Designing a nanobody against a ferredoxin family protein

The target is a ferredoxin family protein with this sequence: MSEEKLYAGIPRREIPWYPRINYELCIGCGQCYNFCPHGVYEWDEEKDRPVVVNPYECVIGCVACGKICDQDAISFPKKEEINDLIKRLREKYAHEKGGSGPGG

The starting nanobody, numbered sequentially along its chain, is: QVQLQESGGGLVQAGGSLRLSCAASGSSFSVRNMGWYRQAPGKQRELVAHSNSYGRLYYADSVKGRFTISRDNAKNTVYLQMNSLKPEDTAVYYCNAFVRLSYYRYGTYWGQGTQVTVSS

All structures here are computed, as is each verdict on whether a swap strengthens, weakens or maintains binding; nothing is measured.

The first round makes two swaps in the nanobody's CDR2 loop, N52Y/Y54W, and predicted affinity decreases. In the starting design, N52 only grazes the target's I27 and D48, while Y54 rests against the target's K47 and D48. With both side chains enlarged, the nanobody cannot be placed on the target with confidence. Crowding is a possible cause, but neither swap can be blamed alone. The starting design is retained.

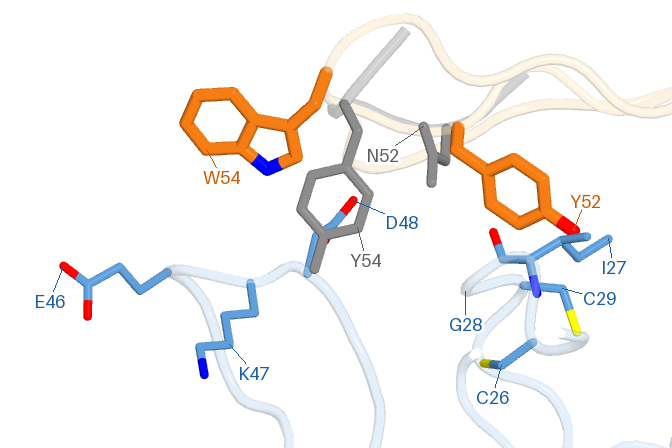
N52Y/Y54W overlaid on the earlier pose near target I27, K47 and D48, with old side chains in gray, new ones in orange and target residues in blue. The close-ups each come from a single predicted structure, whose polar contacts are dashed; some don't hold up in repeat predictions, and the text doesn't count them.

Round two tries R100F in CDR3, which is predicted to be deleterious. The arginine forms a salt bridge with the target's E45, whereas phenylalanine hardly reaches that residue. An uncharged ring cannot pair with a carboxylate as arginine does, which probably explains the loss.

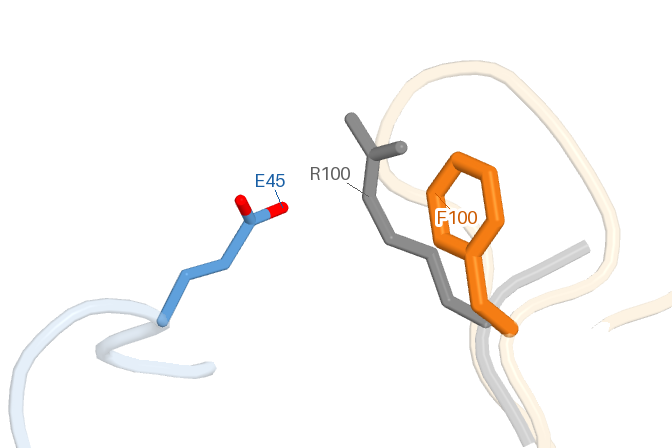
R100F beside the target's E45.

Next comes F98N, also in CDR3, and predicted affinity decreases sharply. F98 lies against a patch formed by the target's C29, G30, Y33 and W43. The asparagine variant has no reliable modelled pose, which suggests that a small polar amide is a poor cover for this partly aromatic surface.

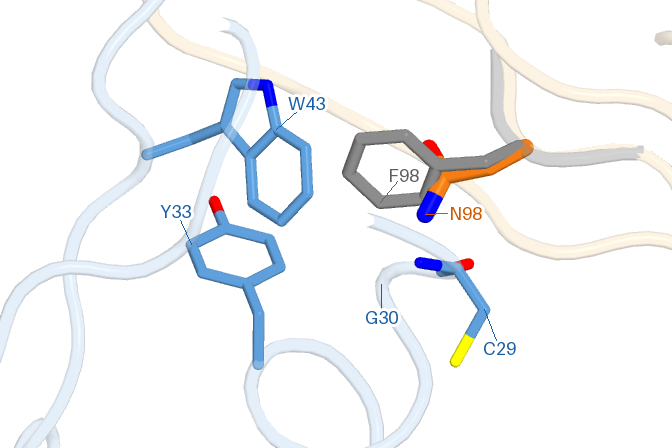
F98N overlaid on the earlier pose, with target C29, G30, Y33 and W43.

Round four combines Y54W/F98W, and the pair is predicted to be deleterious. W54 stays against the target's K47 and hydrogen bonds to its backbone, but leaves D48. W98 still covers target G30, Y33 and W43, trading C29 for N34. Elsewhere, the nanobody's S53 loses its backbone hydrogen bond to target D48, and its Y106 comes away from target Y33. The larger rings may displace their neighbors, though their separate effects are unknown.

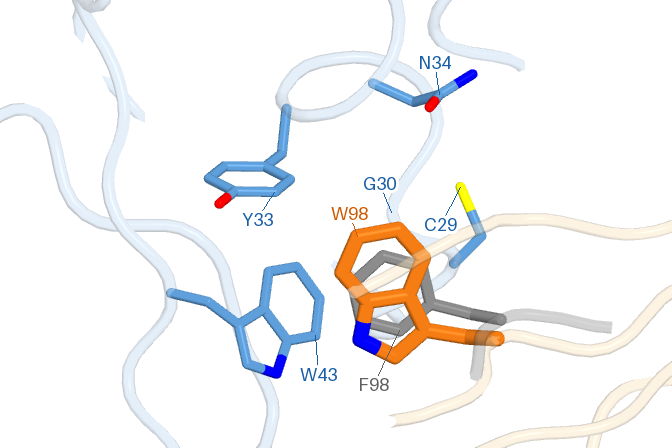
F98W among target C29, G30, Y33, N34 and W43.

With N52L in round five, predicted affinity increases. Where asparagine only brushes the target, leucine settles against the target's I27, and this meeting of two aliphatic side chains is the likely gain. The nanobody's N33 also comes to rest on target C29, and its R56 gains a hydrogen bond to the backbone of target I27, although some CDR2 contacts with target D48 are lost. N52L is carried forward in the best design so far.

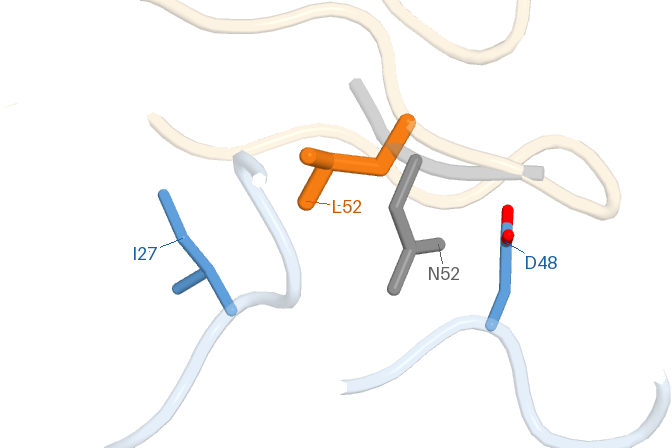
N52L with the target's I27 and D48.

Round six tests Y54H, which is predicted to be neutral. In the best design so far, Y54 hydrogen bonds to the backbone of the target's E46. Histidine keeps that bond and also engages the target's E45 backbone and D48, while the framework contacts shift and the nanobody's Y37 loses its hydrogen bond to target Q31. A richer set of local contacts need not improve the whole interface, and tyrosine stays.

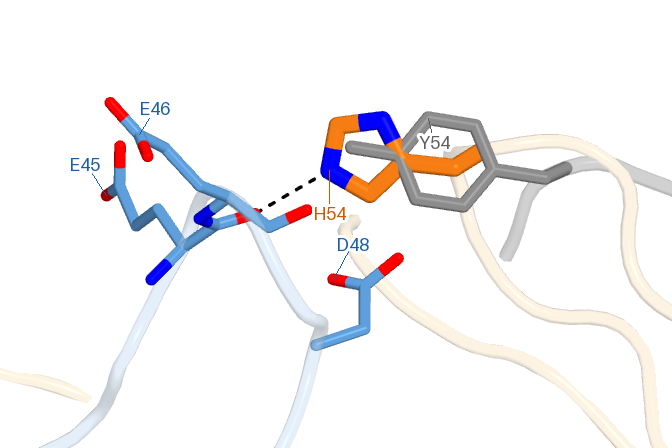
Y54H near target E45, E46 and D48.

L52V follows in round seven, and predicted affinity decreases. Valine is one carbon shorter than leucine and scarcely meets the target's I27. Hydrogen bonds from the nanobody's R56 to the target's I27 backbone, and from its Y58 to target Q71, disappear too. Position 52 seems to need reach as well as hydrophobicity.

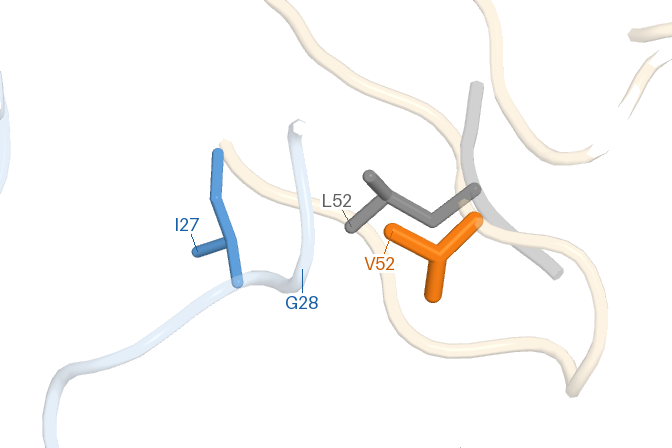
L52V next to target I27 and G28.

Round eight pairs Y54H/Y106K and is predicted to be strongly deleterious. Y106, in CDR3, lies against the target's Y33, W43 and E45 and hydrogen bonds to E45. Lysine still touches both rings and forms a salt bridge with E45, as the nanobody's R32 now does, but its R100 loses that same partner. H54 makes no lasting contact here. Since Y54H alone is neutral, the damage probably comes from Y106K, at least in this combination.

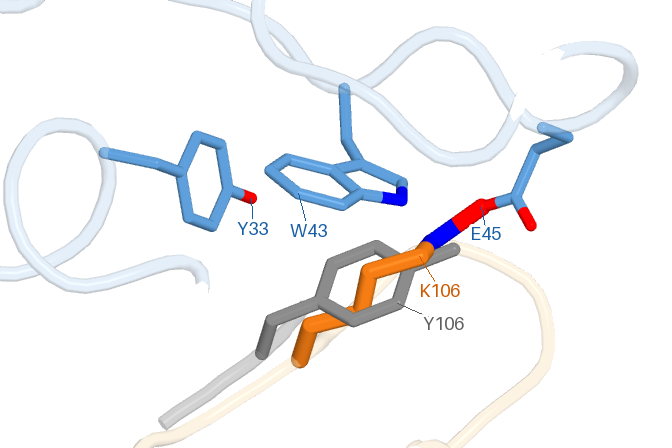
Y106K with target Y33, W43 and E45.

In round nine, the CDR2 swap S53F leaves predicted affinity about the same. Serine sits against the target's D48 and hydrogen bonds to it, while phenylalanine makes only glancing contact. The nanobody's L52 also slips off target I27, but its R32 gains a salt bridge with target E45. Losses and gains may roughly cancel, and the swap is not kept.

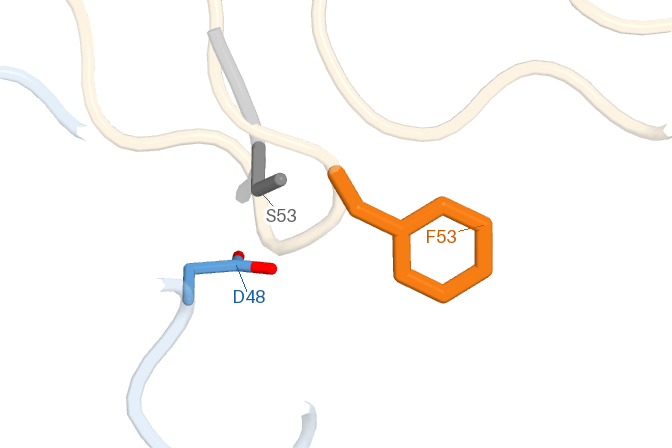
S53F beside the target's D48.

Round ten introduces Y58K in CDR2, and predicted affinity decreases. Tyrosine spans the target's I27 and Q71 and hydrogen bonds to Q71. Lysine keeps only the I27 contact, so a flexible chain appears unable to cover both residues as the flat ring does.

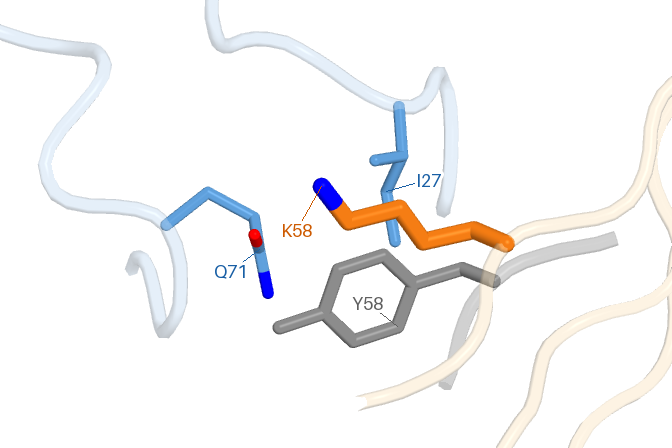
Y58K with target I27 and Q71.

R32L, in CDR1, is the swap in round eleven, and it is predicted to be highly deleterious. R32 forms a salt bridge with the target's D48 and a hydrogen bond to the backbone of the target's E45. A leucine side chain can do neither, and the model no longer settles on a trustworthy complex. The arginine probably anchors the nanobody to this acidic stretch.

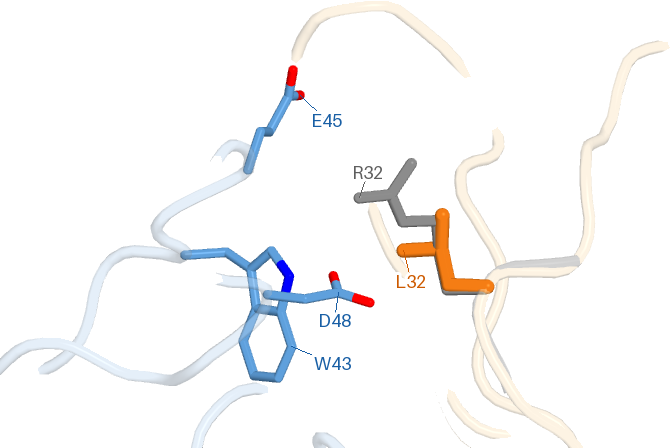
R32L overlaid on the earlier pose, with target W43, E45 and D48.

Round twelve tries Y58I, and predicted affinity decreases. Like lysine, isoleucine holds on to the target's I27 but gives up Q71. Other contacts go as well, including that between the nanobody's framework L47 and target D70. Hydrophobic character alone seems insufficient to replace the ring.

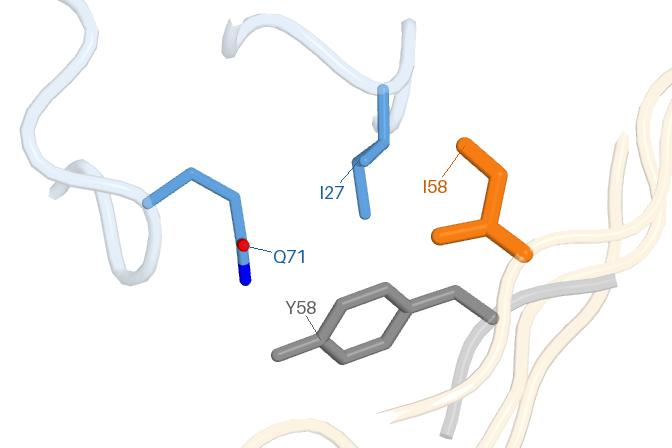
Y58I near target I27 and Q71.

With R100Q in round thirteen, predicted affinity decreases steeply. Glutamine is long and polar, but it lacks the charge for arginine's salt bridge with the target's E45, and the variant's placement is uncertain. Both uncharged replacements at this position fare worse, pointing to a need for the charge. The contacts do not explain why glutamine's drop is larger than phenylalanine's.

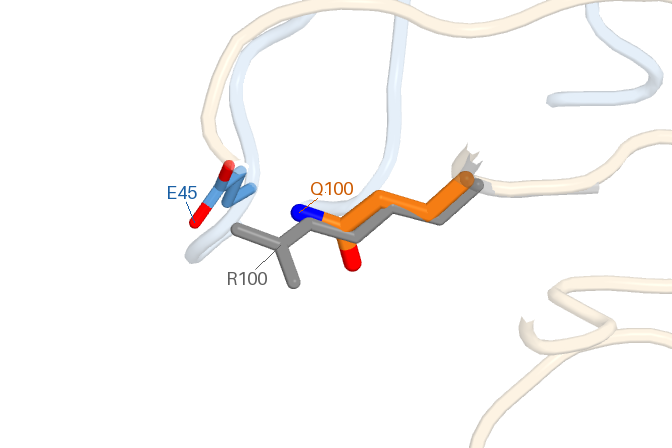
R100Q beside the target's E45.

Round fourteen makes the swap Y106R, which is predicted to be strongly deleterious. Tyrosine serves the target's Y33, W43 and E45 at once, and with arginine no dependable pose emerges. A positive charge might look attractive so near a glutamate, yet this result and the earlier lysine variant suggest that the site prefers an aromatic ring that can also hydrogen bond.

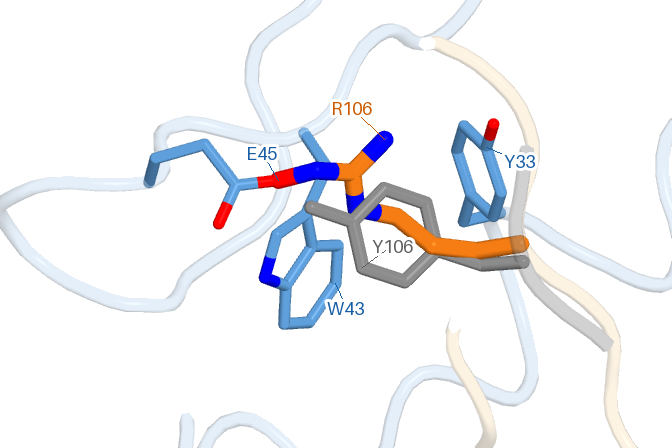
Y106R with target Y33, W43 and E45.

In round fifteen, R56S/Y104V changes CDR2 and CDR3 together, and predicted affinity decreases. Serine loses the arginine's hydrogen bond to the backbone of the target's I27 and finds no stable substitute. Y104 leans on the target's E45, whereas valine only skims target E45 and Y33. Both shorter side chains give up contact, so either or both could be responsible.

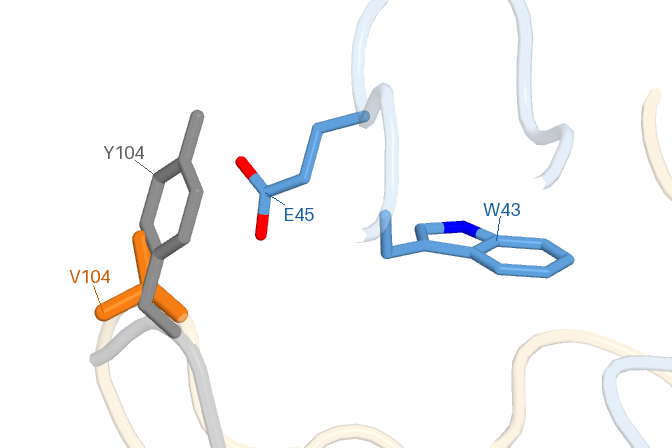
Y104V near target W43 and E45.

Round sixteen tests T108S in CDR3, which is predicted to be beneficial. Serine preserves threonine's contact with the target's N34, including the backbone hydrogen bond, and adds a hydrogen bond to the target's Q31. That glutamine also bonds to the nanobody's N96 in place of its Y37. Removing a methyl group may free the hydroxyl to turn toward Q31 on this helical part of the target. T108S joins N52L in the best design so far.

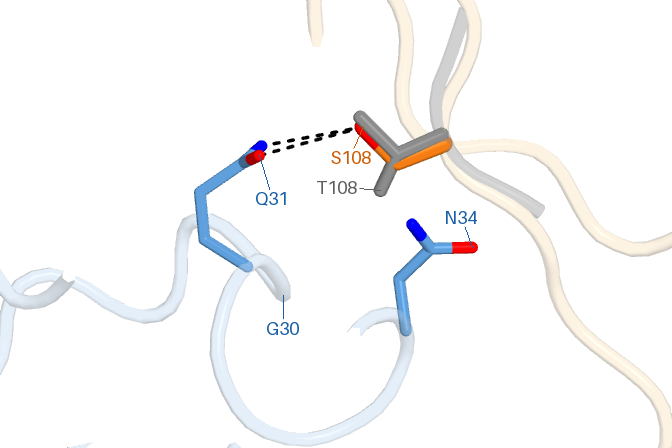
T108S with target G30, Q31 and N34.

L52I comes in round seventeen, and predicted affinity decreases. Isoleucine still rests on the target's I27, but the nanobody's N33 and R56 lose their hydrogen bonds to the target backbone at C29 and I27, respectively. Isoleucine and valine both branch close to the main chain, and both cost the R56 bond, so leucine's shape probably suits this spot better.

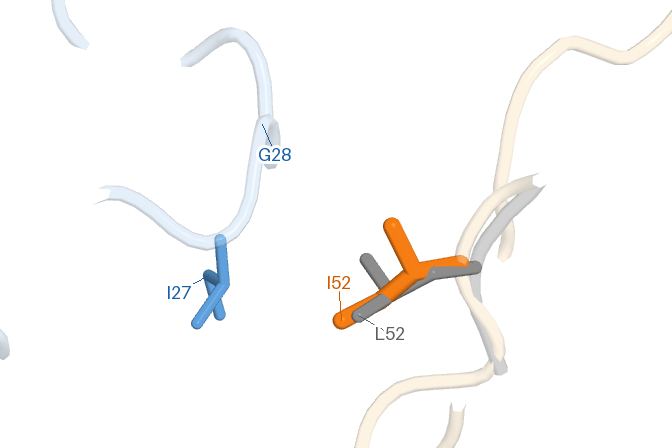
L52I next to target I27 and G28.

Round eighteen brings S30K/Y104K, in CDR1 and CDR3, and predicted affinity increases. Position 30 has no persistent contact before or after, and K104 exchanges tyrosine's contact with target E45 for a faint one with target Y33. The visible gain is at the nanobody's R32, which now lies against E45 and forms a salt bridge with it. Added positive charge may suit the acidic surface, or removing the ring may make room for R32, but neither swap is tested alone. Both are carried forward.

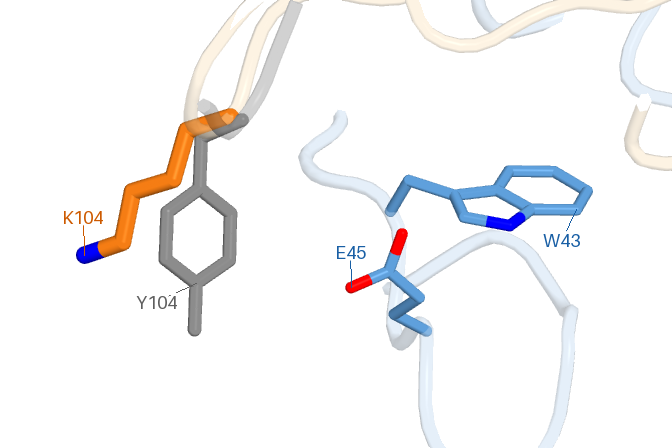
Y104K near target W43 and E45.

Round nineteen tries Y58W, which is predicted to be neutral. Tryptophan covers the target's I27 and Q71 without tyrosine's hydrogen bond to Q71, and the nanobody's F98 gains contact with target C29. Set beside the lysine and isoleucine results, this suggests that a ring spanning I27 and Q71 matters more than the hydrogen bond. Tyrosine is retained.

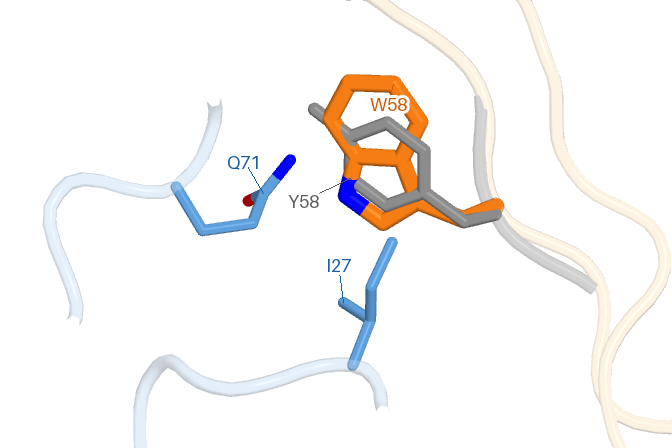
Y58W with target I27 and Q71.

The best design overall is S30K/N52L/Y104K/T108S, with a confidently modelled interface and a large increase in predicted affinity over the start. Its sequence is: QVQLQESGGGLVQAGGSLRLSCAASGSSFKVRNMGWYRQAPGKQRELVAHSLSYGRLYYADSVKGRFTISRDNAKNTVYLQMNSLKPEDTAVYYCNAFVRLSYKRYGSYWGQGTQVTVSS

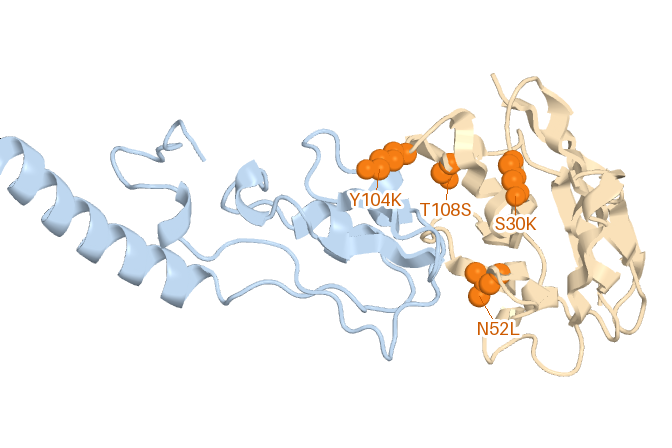
The whole final complex, with the target in pale blue, the nanobody in pale orange and the side chains that differ from the start as orange spheres.

The predictions favor a binder that meets the target's acidic E45 and D48 with arginines at positions 32 and 100, and covers the target's Y33 and W43 with phenylalanine at 98 and tyrosine at 106. These positions appear to carry the interface, since the largest predicted losses involve them. Around the target's I27, the preference is for leucine at 52 and an aromatic ring at 58 that also reaches target Q71. Serine at 108 suits the target's Q31 and N34, and lysines at 30 and 104 are favored as a pair. Positions 53 and 54 show some tolerance, accepting phenylalanine and histidine, respectively.

The predictions argue against removing the charge at binder positions 32 or 100, replacing the rings at 58, 98 or 106 with nonaromatic side chains, and putting valine or isoleucine at 52. They also disfavor tryptophan at 54 combined with a bulkier residue at 52 or 98. Positive charge is expected to help in some places on the binder, but not at the cost of a ring that already fits the target.